# Mutating a minibinder against a Chloroflexota thioredoxin domain-containing protein

The surface covered on this target, a thioredoxin domain-containing protein from Chloroflexota, combined an exposed tyrosine, a proline and nearby aliphatic side chains with a rim of polar and charged groups. An 87-residue minibinder lay across it, mainly using a strand and a helix.

Target sequence: MGIKSKTDLYLPEFNFQNQNGVYISDSDFSSKLVLVTFMYTNCKTECPAALNELKNFEKIRNEYNDELNIIIFSIDPVNDTQLQVKNLLNKYELNNSLDYLIADKYDLKVIWEHFYVPVAYVQSKSLKDNLILHSIPAYLISNQNKFTLIYTEFDIDSIKVDIKNILN

Starting binder: MVEVRYENGVLYIKFIRENLTVGIAIFDAEDPEYYEVDVEYYLHEEGRVFSIIRFTVPKEDLEDVLEVLEKMIDEQERVVDERARRR

Folding the sequences together gives this model.
């Protein structure tokens, strides 16, 4: 189960483009329940698993008449192009089901710091690509009702239970 | 304060700060050329672990990873400390 934040950890101000080039802002969600998580397109293990779980989650989202929204903030702004993100989401049939937000490194870093998501890059001596050190937390946020539930790792079963309890 | 402990094949490093504690566990991965690294950020104000980083790293890259982790911890300490002051 998610753990209620003791502080004011709400959806911060932003205005970023999604995978379809549409500008999405925090105000679009002022009266909505929002699931927030973090990914990058070159993530080969944990992100595909999370995307598969989100695909199965779509039935639940539709049951609540779009009162639930899903936001993914990029953690690899250099490589997460609109085209790469769109191709990834289409592979999981999620292109119309969530907003994967893309911005420059400095704008995204404000978001990462807001959510206490440390991100760093390490050049490997032996591997072709850099290592990206990051967490994959999730946050279930209601700015209207002034609460945030924290999931230190993406745990879809806990998230589903909490959503049903909130929206039922 | 930094506490270091080696126990049952796991190297534990703990960074204890005023508003943040970070624990690092390093152990052999299934692939003998790699270490497993688990990093947990404990926010004192929240009273719980808030962020978890889990990854494998080629053994030859461990020193570079540890240097980056120390810088990440310093940066996260700055973020956490600044928020504590605003409250």

All structures were computed, and every verdict on binding was a prediction from the modeled interface rather than a measurement. Each variant was compared with the parent sequence, meaning the best design up to that point. Mutations were always in the binder, and target residues are identified as such.

## R to E at position 48, V to K at position 79

With E at 48 and K at 79, predicted affinity was far lower. R48, on the strand, had rested against target I3, which E48 hardly reached. On the helix, K79 formed a salt bridge to target E113 but gave up valine's contact with target Y116, while binder E75 lost its salt bridge to target K109. The new charge pair may not have repaid those losses, though neither mutation was tested alone.

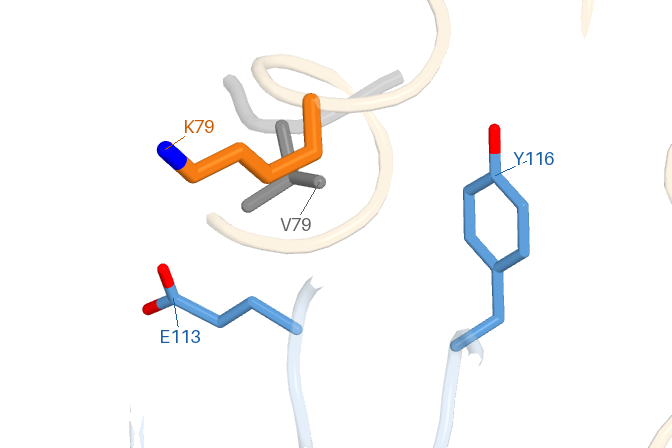
V to K at position 79 beside target E113 and Y116, with the old side chain gray, the new one orange and target residues blue. Each close-up shows one of several predicted models, with close polar atoms joined by dashes; the text follows the consensus of the predictions, so the two can differ.

## F to V at position 50, S to A at position 51, E to K at position 67

The combination of V50, A51 and K67 left predicted binding about unchanged. F50 had reached target L9, Y116, Y139 and I150, whereas the smaller valine kept only Y116. A51 settled against target P118, which serine had only grazed, and position 67 had no lasting target contact either way. The large ring appeared dispensable in this combination.

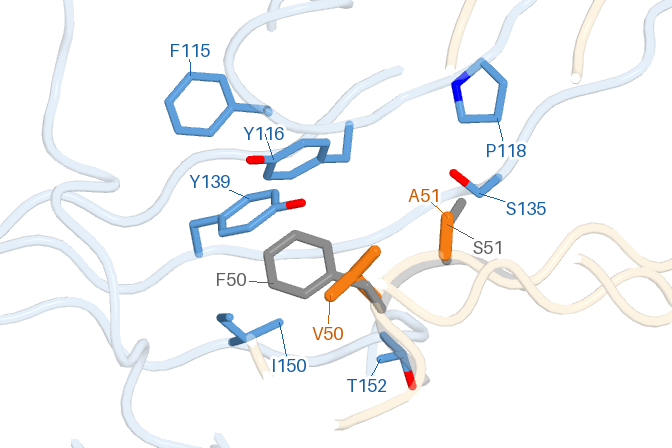
F to V at position 50 and S to A at position 51, with target Y116, P118, Y139 and I150.

## R to H at position 48

Histidine at 48 came out level in the prediction. It kept the contact with target I3, added target I150 and removed a positive charge near target K6. That looked like sensible chemistry, but the parent sequence stayed.

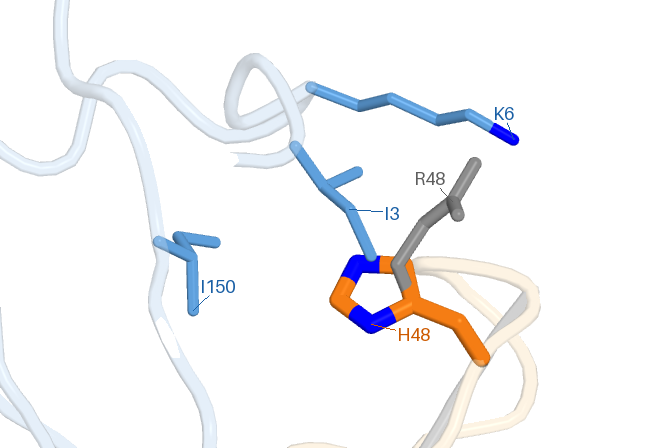
R to H at position 48 near target I3, K6 and I150.

## L to N at position 20

Asparagine at 20 was expected to hurt. Neither residue steadily touched the target, yet binder I53 lost contact with target P118 and L133, and binder V57 with target L131. A polar replacement for leucine may have unsettled the binder's sheet, an indirect effect that the contacts could not establish.

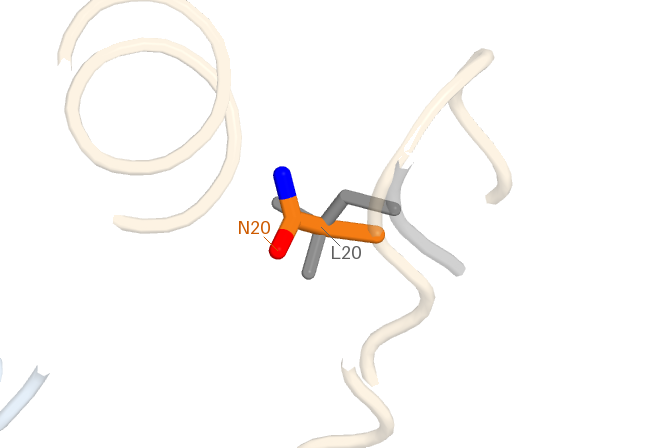
L to N at position 20, with no target residue close enough to draw.

## F to V at position 50, S to A at position 51, R to Q at position 87

Together, V50, A51 and Q87 were predicted to boost binding, and this variant became the parent sequence. V50 again touched target Y116 and A51 met target P118, while the terminal residue let go of target T7. Binder V49 gained a backbone hydrogen bond to target T152, and binder R48 reached target I150, suggesting a better-seated strand. The same strand mutations had been neutral alongside K67, so either Q87 contributed or K67 had masked a benefit.

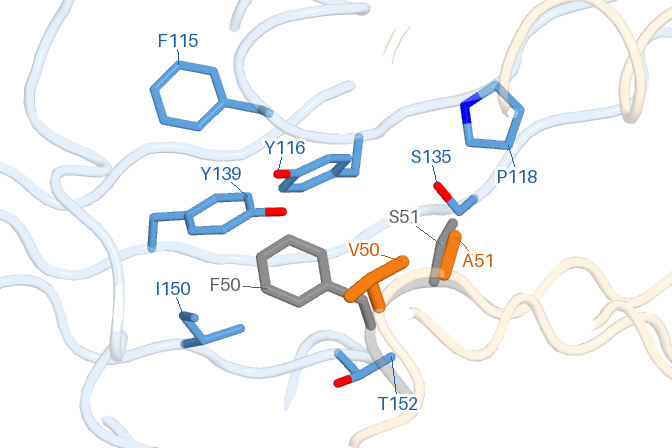
F to V at position 50 and S to A at position 51, shown with target Y116, P118 and T152.

## I to Q at position 53, D to E at position 61

The variant carrying Q53 and E61 fell far behind in the prediction. I53 had lain against target P118, L133, H134 and S135. Glutamine hydrogen-bonded to the P118 backbone but lost L133 and S135. E61 kept aspartate's bonds and added one to target S126. Placing an amide in a greasy site was the likelier problem, although the pair was not separated.

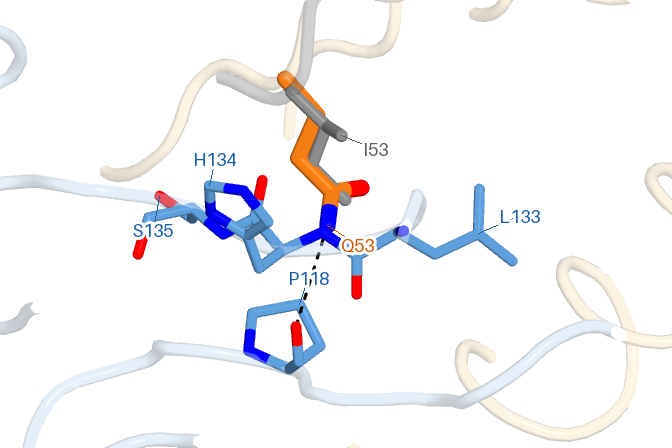
I to Q at position 53 among target P118, L133, H134 and S135.

## R to H at position 54

With histidine at 54, the design was less likely to bind, by the model. Arginine's salt bridge to target E153 became a hydrogen bond, and neighboring binder I53 slipped off target P118. Shorter and mostly uncharged, histidine was probably a poorer partner for the carboxylate.

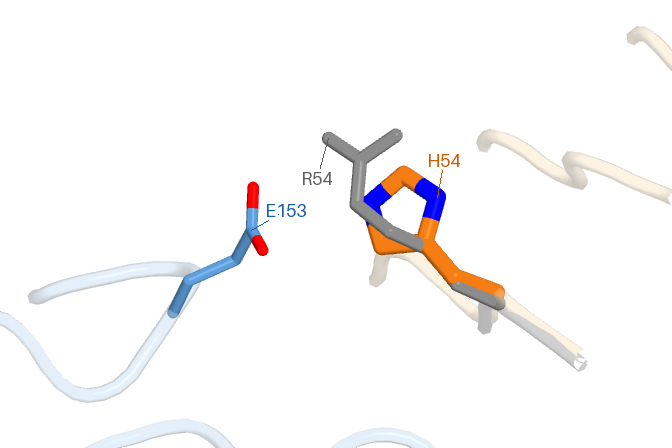
R to H at position 54 next to target E153.

## Y to F at position 41, I to V at position 53, V to A at position 79

Combining F41, V53 and A79 lowered predicted affinity. F41 still touched target P118 and A79 still touched target E113, but the shorter V53 no longer reached P118. The backbone bond from binder V49 to target T152 also disappeared. Trimming two aliphatic side chains may have left the interface underfilled.

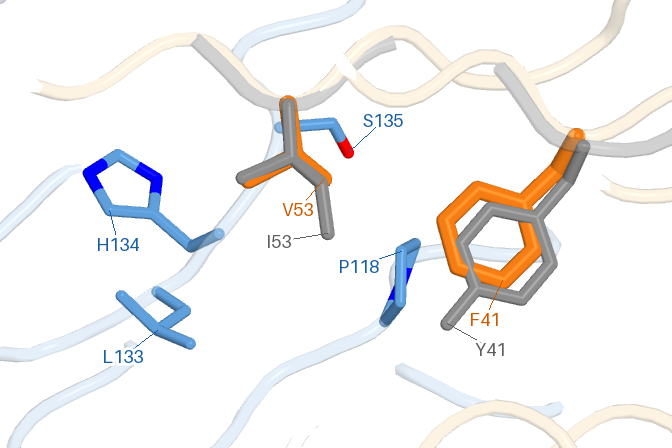
I to V at position 53 and Y to F at position 41, with target P118, L133, H134 and S135.

## A to Q at position 51

Glutamine at 51 made little difference to predicted binding. Where alanine had simply touched target P118, it added hydrogen bonds to target S135, Y139 and the backbones of F115 and Y116. However, binder V49 lost its bond to target T152 and binder V50 left target Y116. Those losses, plus the cost of stripping water from an amide, may have canceled the gains.

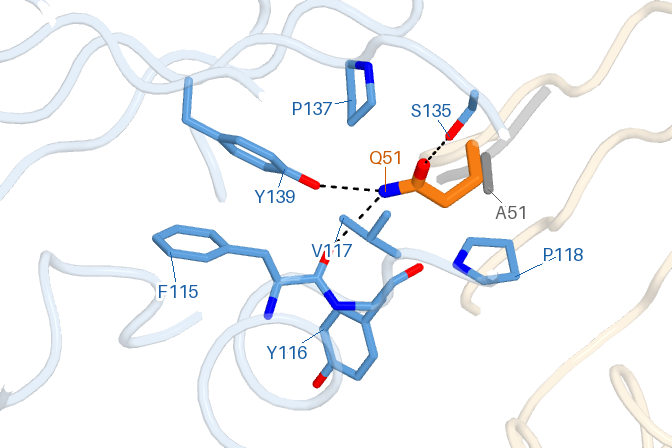
A to Q at position 51 amid target F115, Y116, P118, S135 and Y139.

## Y to F at position 41, F to V at position 55

Pairing F41 with V55 came out ahead in the prediction, and both were carried forward. Each kept its partner, target P118 and L133 respectively. Binder V65 and V68 now also reached target L133, and binder P58 met target L131. Removing the bulky ring at 55 may have let the helix close in, but the missing hydroxyl at 41 could also have mattered.

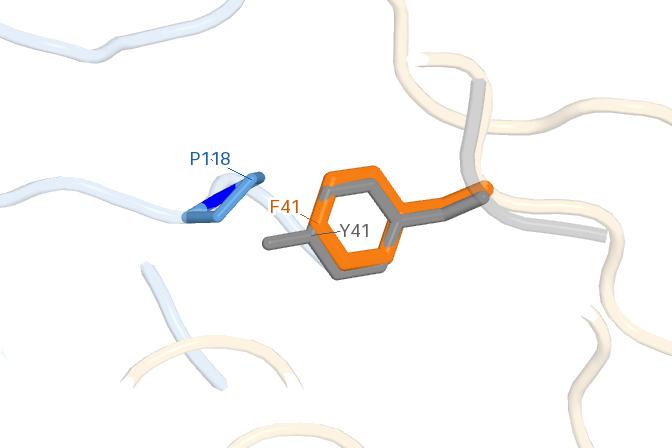
Y to F at position 41 against target P118.

## F to N at position 41, R to Y at position 83

N41 and Y83 together were predicted to diminish binding. Asparagine scarcely reached target P118, where the ring had rested. At the helix end, R83 had hydrogen-bonded to target Y116 and the backbones of E113 and H114. Tyrosine still lay against Y116 but traded those bonds for one to target T7. Either loss could have been responsible.

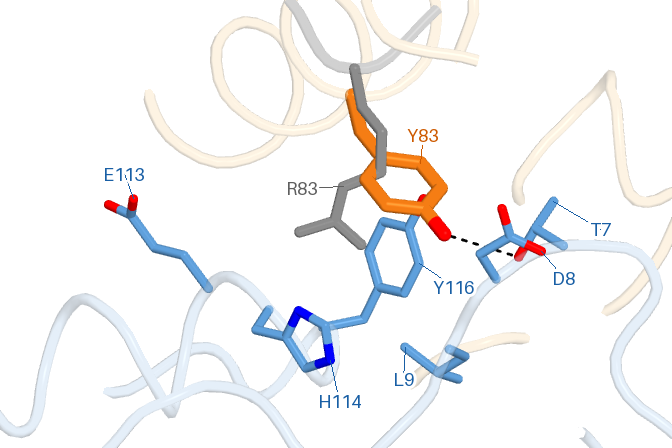
R to Y at position 83 with target T7, E113, H114 and Y116.

## I to M at position 52

Predicted affinity was lower with methionine at 52. It touched target T152 and E153 just as isoleucine had, but binder V49 lost its backbone bond to T152. Q51 had shed that bond without a net penalty, so this was an incomplete explanation. The branched isoleucine may have held the strand's shape better.

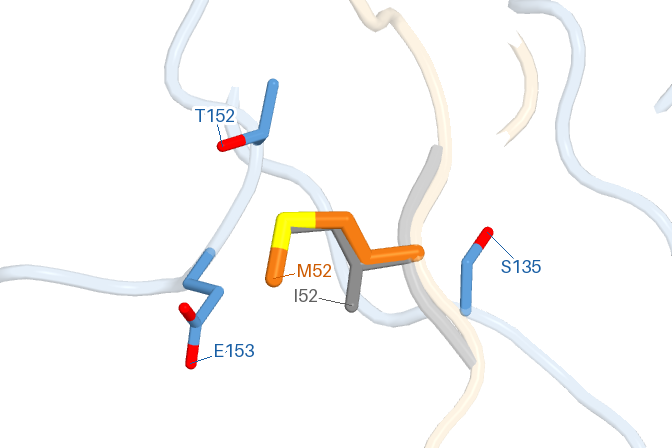
I to M at position 52 beside target T152 and E153.

## E to D at position 45, E to F at position 46

The loop mutations to D45 and F46 were expected neither to help nor to hurt. D45 lost the contact with target T7. F46 exchanged glutamate's hydrogen bonds to target S5, K6 and T7 for packing against T7, Y116 and I150. This edge seemed to accept either kind of interaction.

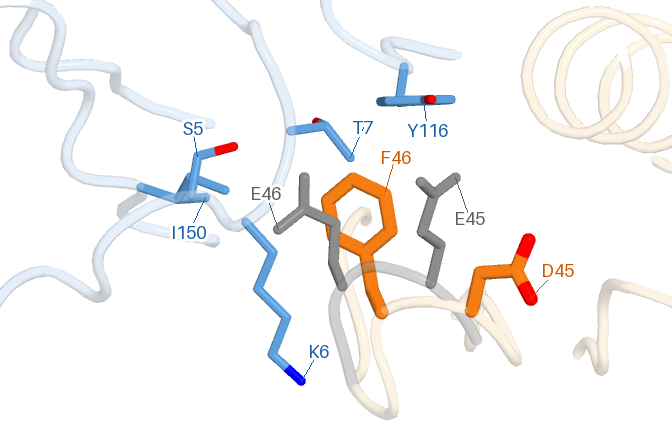
E to F at position 46 and E to D at position 45, with target S5, K6, T7, Y116 and I150.

## A to S at position 51, I to V at position 52, L to K at position 69

With S51, V52 and K69, the binder was far less likely to bind, by the model. No reliable bound arrangement emerged, so the new contacts were unknown. In the parent sequence, these positions had touched target P118, T152 and E153, and L133, respectively. A charge replacing L69 beside hydrophobic L133 was a plausible cause, but was not isolated.

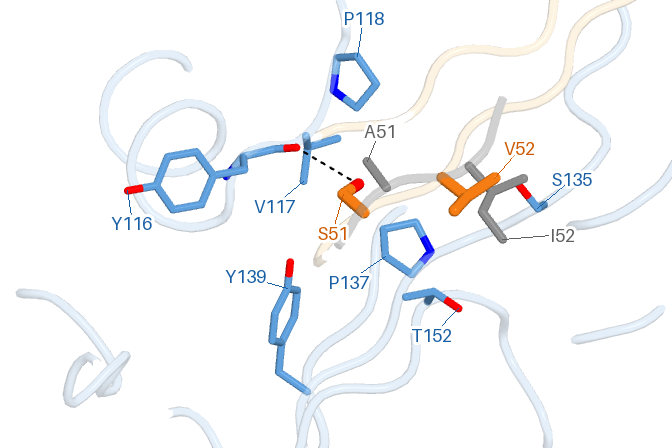
I to V at position 52 and A to S at position 51, with target Y116, P118 and T152.

## E to L at position 60, D to L at position 61, Q to A at position 76

L60, L61 and A76 together roughly tied with the parent sequence in the prediction. The acidic residues had hydrogen-bonded to the target loop from S124 to S126. L60 only brushed that loop, L61 leaned on target S124 and L127, and A76 lost glutamine's contact with target P118. The exposed hydrogen bonds may have been worth little, or the new packing made up for them.

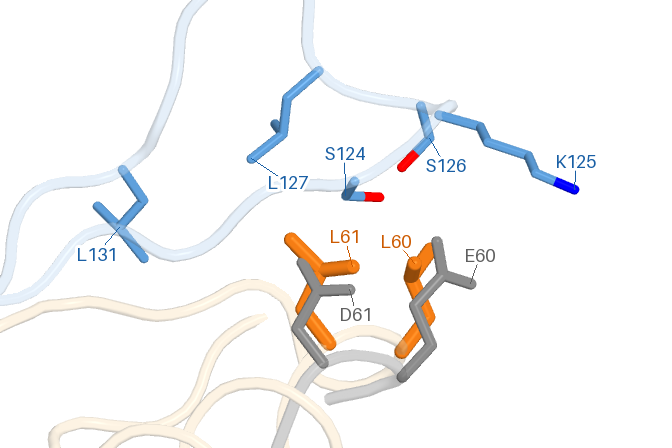
D to L at position 61 and E to L at position 60, along target S124, K125, S126 and L127.

## Q to Y at position 76

Tyrosine at 76 was expected to help, and it joined the parent sequence. Glutamine had touched target P118. Tyrosine lay against both P118 and target Y116 and hydrogen-bonded to the Y116 backbone. An aromatic ring with a polar tip plausibly suited this patch well enough to outweigh binder E46's lost bonds to target K6 and T7.

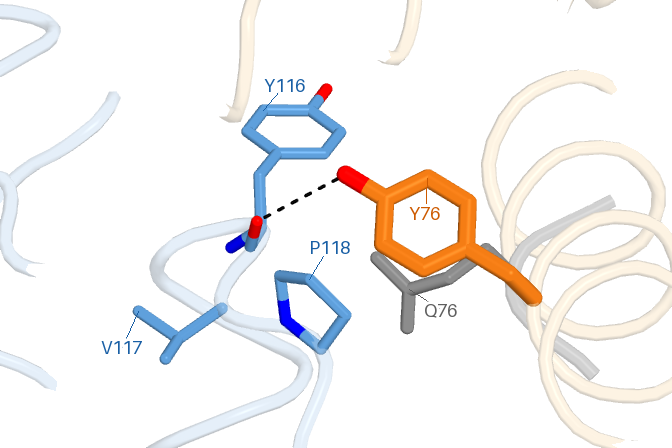
Q to Y at position 76 against target Y116, V117 and P118.

## E to L at position 45, R to H at position 48

Predicted affinity held about steady with L45 and H48. Leucine only skimmed target K6 and T7, where glutamate had made no lasting contact, and histidine matched arginine's contacts with target I3 and I150. Neither offered much that was new, and the parent sequence was kept.

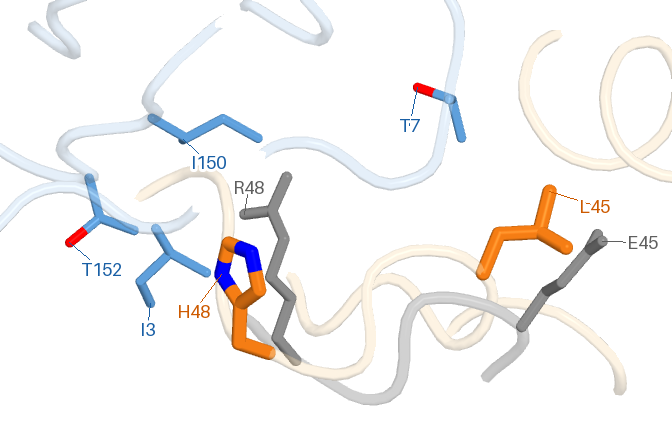
R to H at position 48 and E to L at position 45, near target I3, T7 and I150.

## D to I at position 38, Y to F at position 42, R to H at position 48

I38, F42 and H48 brought no clear change in predicted binding. Positions 38 and 42 had no steady target contact before or after, so their added hydrophobicity had little to work on. H48 again stood in for arginine against target I3 and I150.

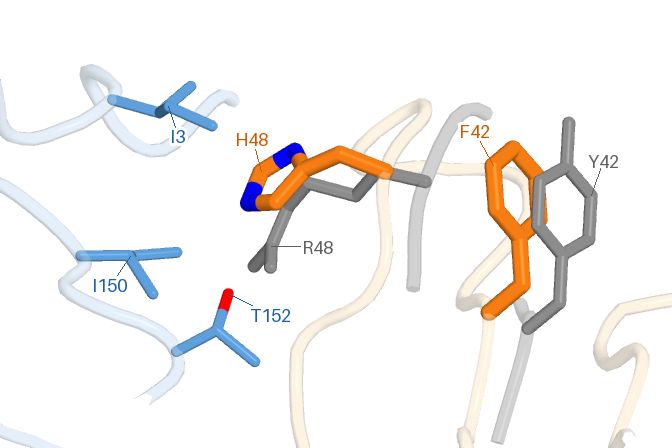
R to H at position 48 and Y to F at position 42, with target I3, I150 and T152.

## The final design and what the target favored

The best design was the variant that introduced Y76, which also carried F41, V50, A51, V55 and Q87. It came out far ahead of the start in the prediction, with a confidently modeled interface.

Final binder: MVEVRYENGVLYIKFIRENLTVGIAIFDAEDPEYYEVDVEFYLHEEGRVVAIIRVTVPKEDLEDVLEVLEKMIDEYERVVDERARRQ

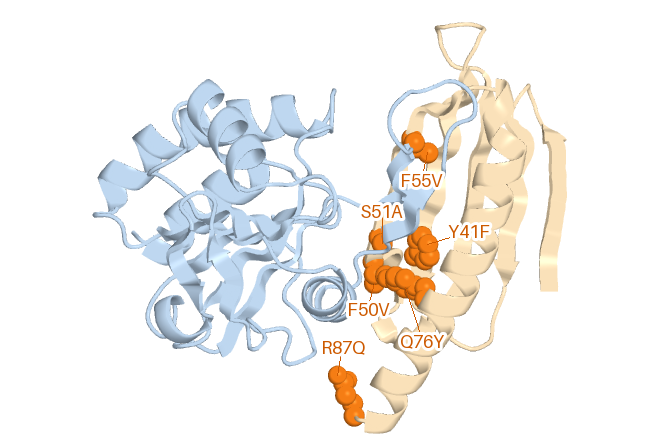
The final complex, with the target pale blue, the binder pale orange and side chains differing from the start as orange spheres.

The predictions favored close hydrophobic packing around target Y116, P118 and L133. On the binder, that meant aromatic rings at 41 and 76, isoleucine at 52 and 53, and V65, V68, L69 and M72 along the helix. Small residues at 50, 51 and 55 fitted well, though their benefit appeared only in combinations. Around this core, the predictions favored R54 opposite target E153, and the best design retained R83's hydrogen bonds to target H114 and Y116.

Binder positions 45, 46, 48, 60 and 61 tolerated some substitutions, and extra hydrogen bonds alone did not guarantee a predicted gain. The changes to avoid were polar or charged replacements at 41, 53, 69 and 79, all seen in combinations that fell behind, and a polar residue at 20, even though that position lay away from the interface.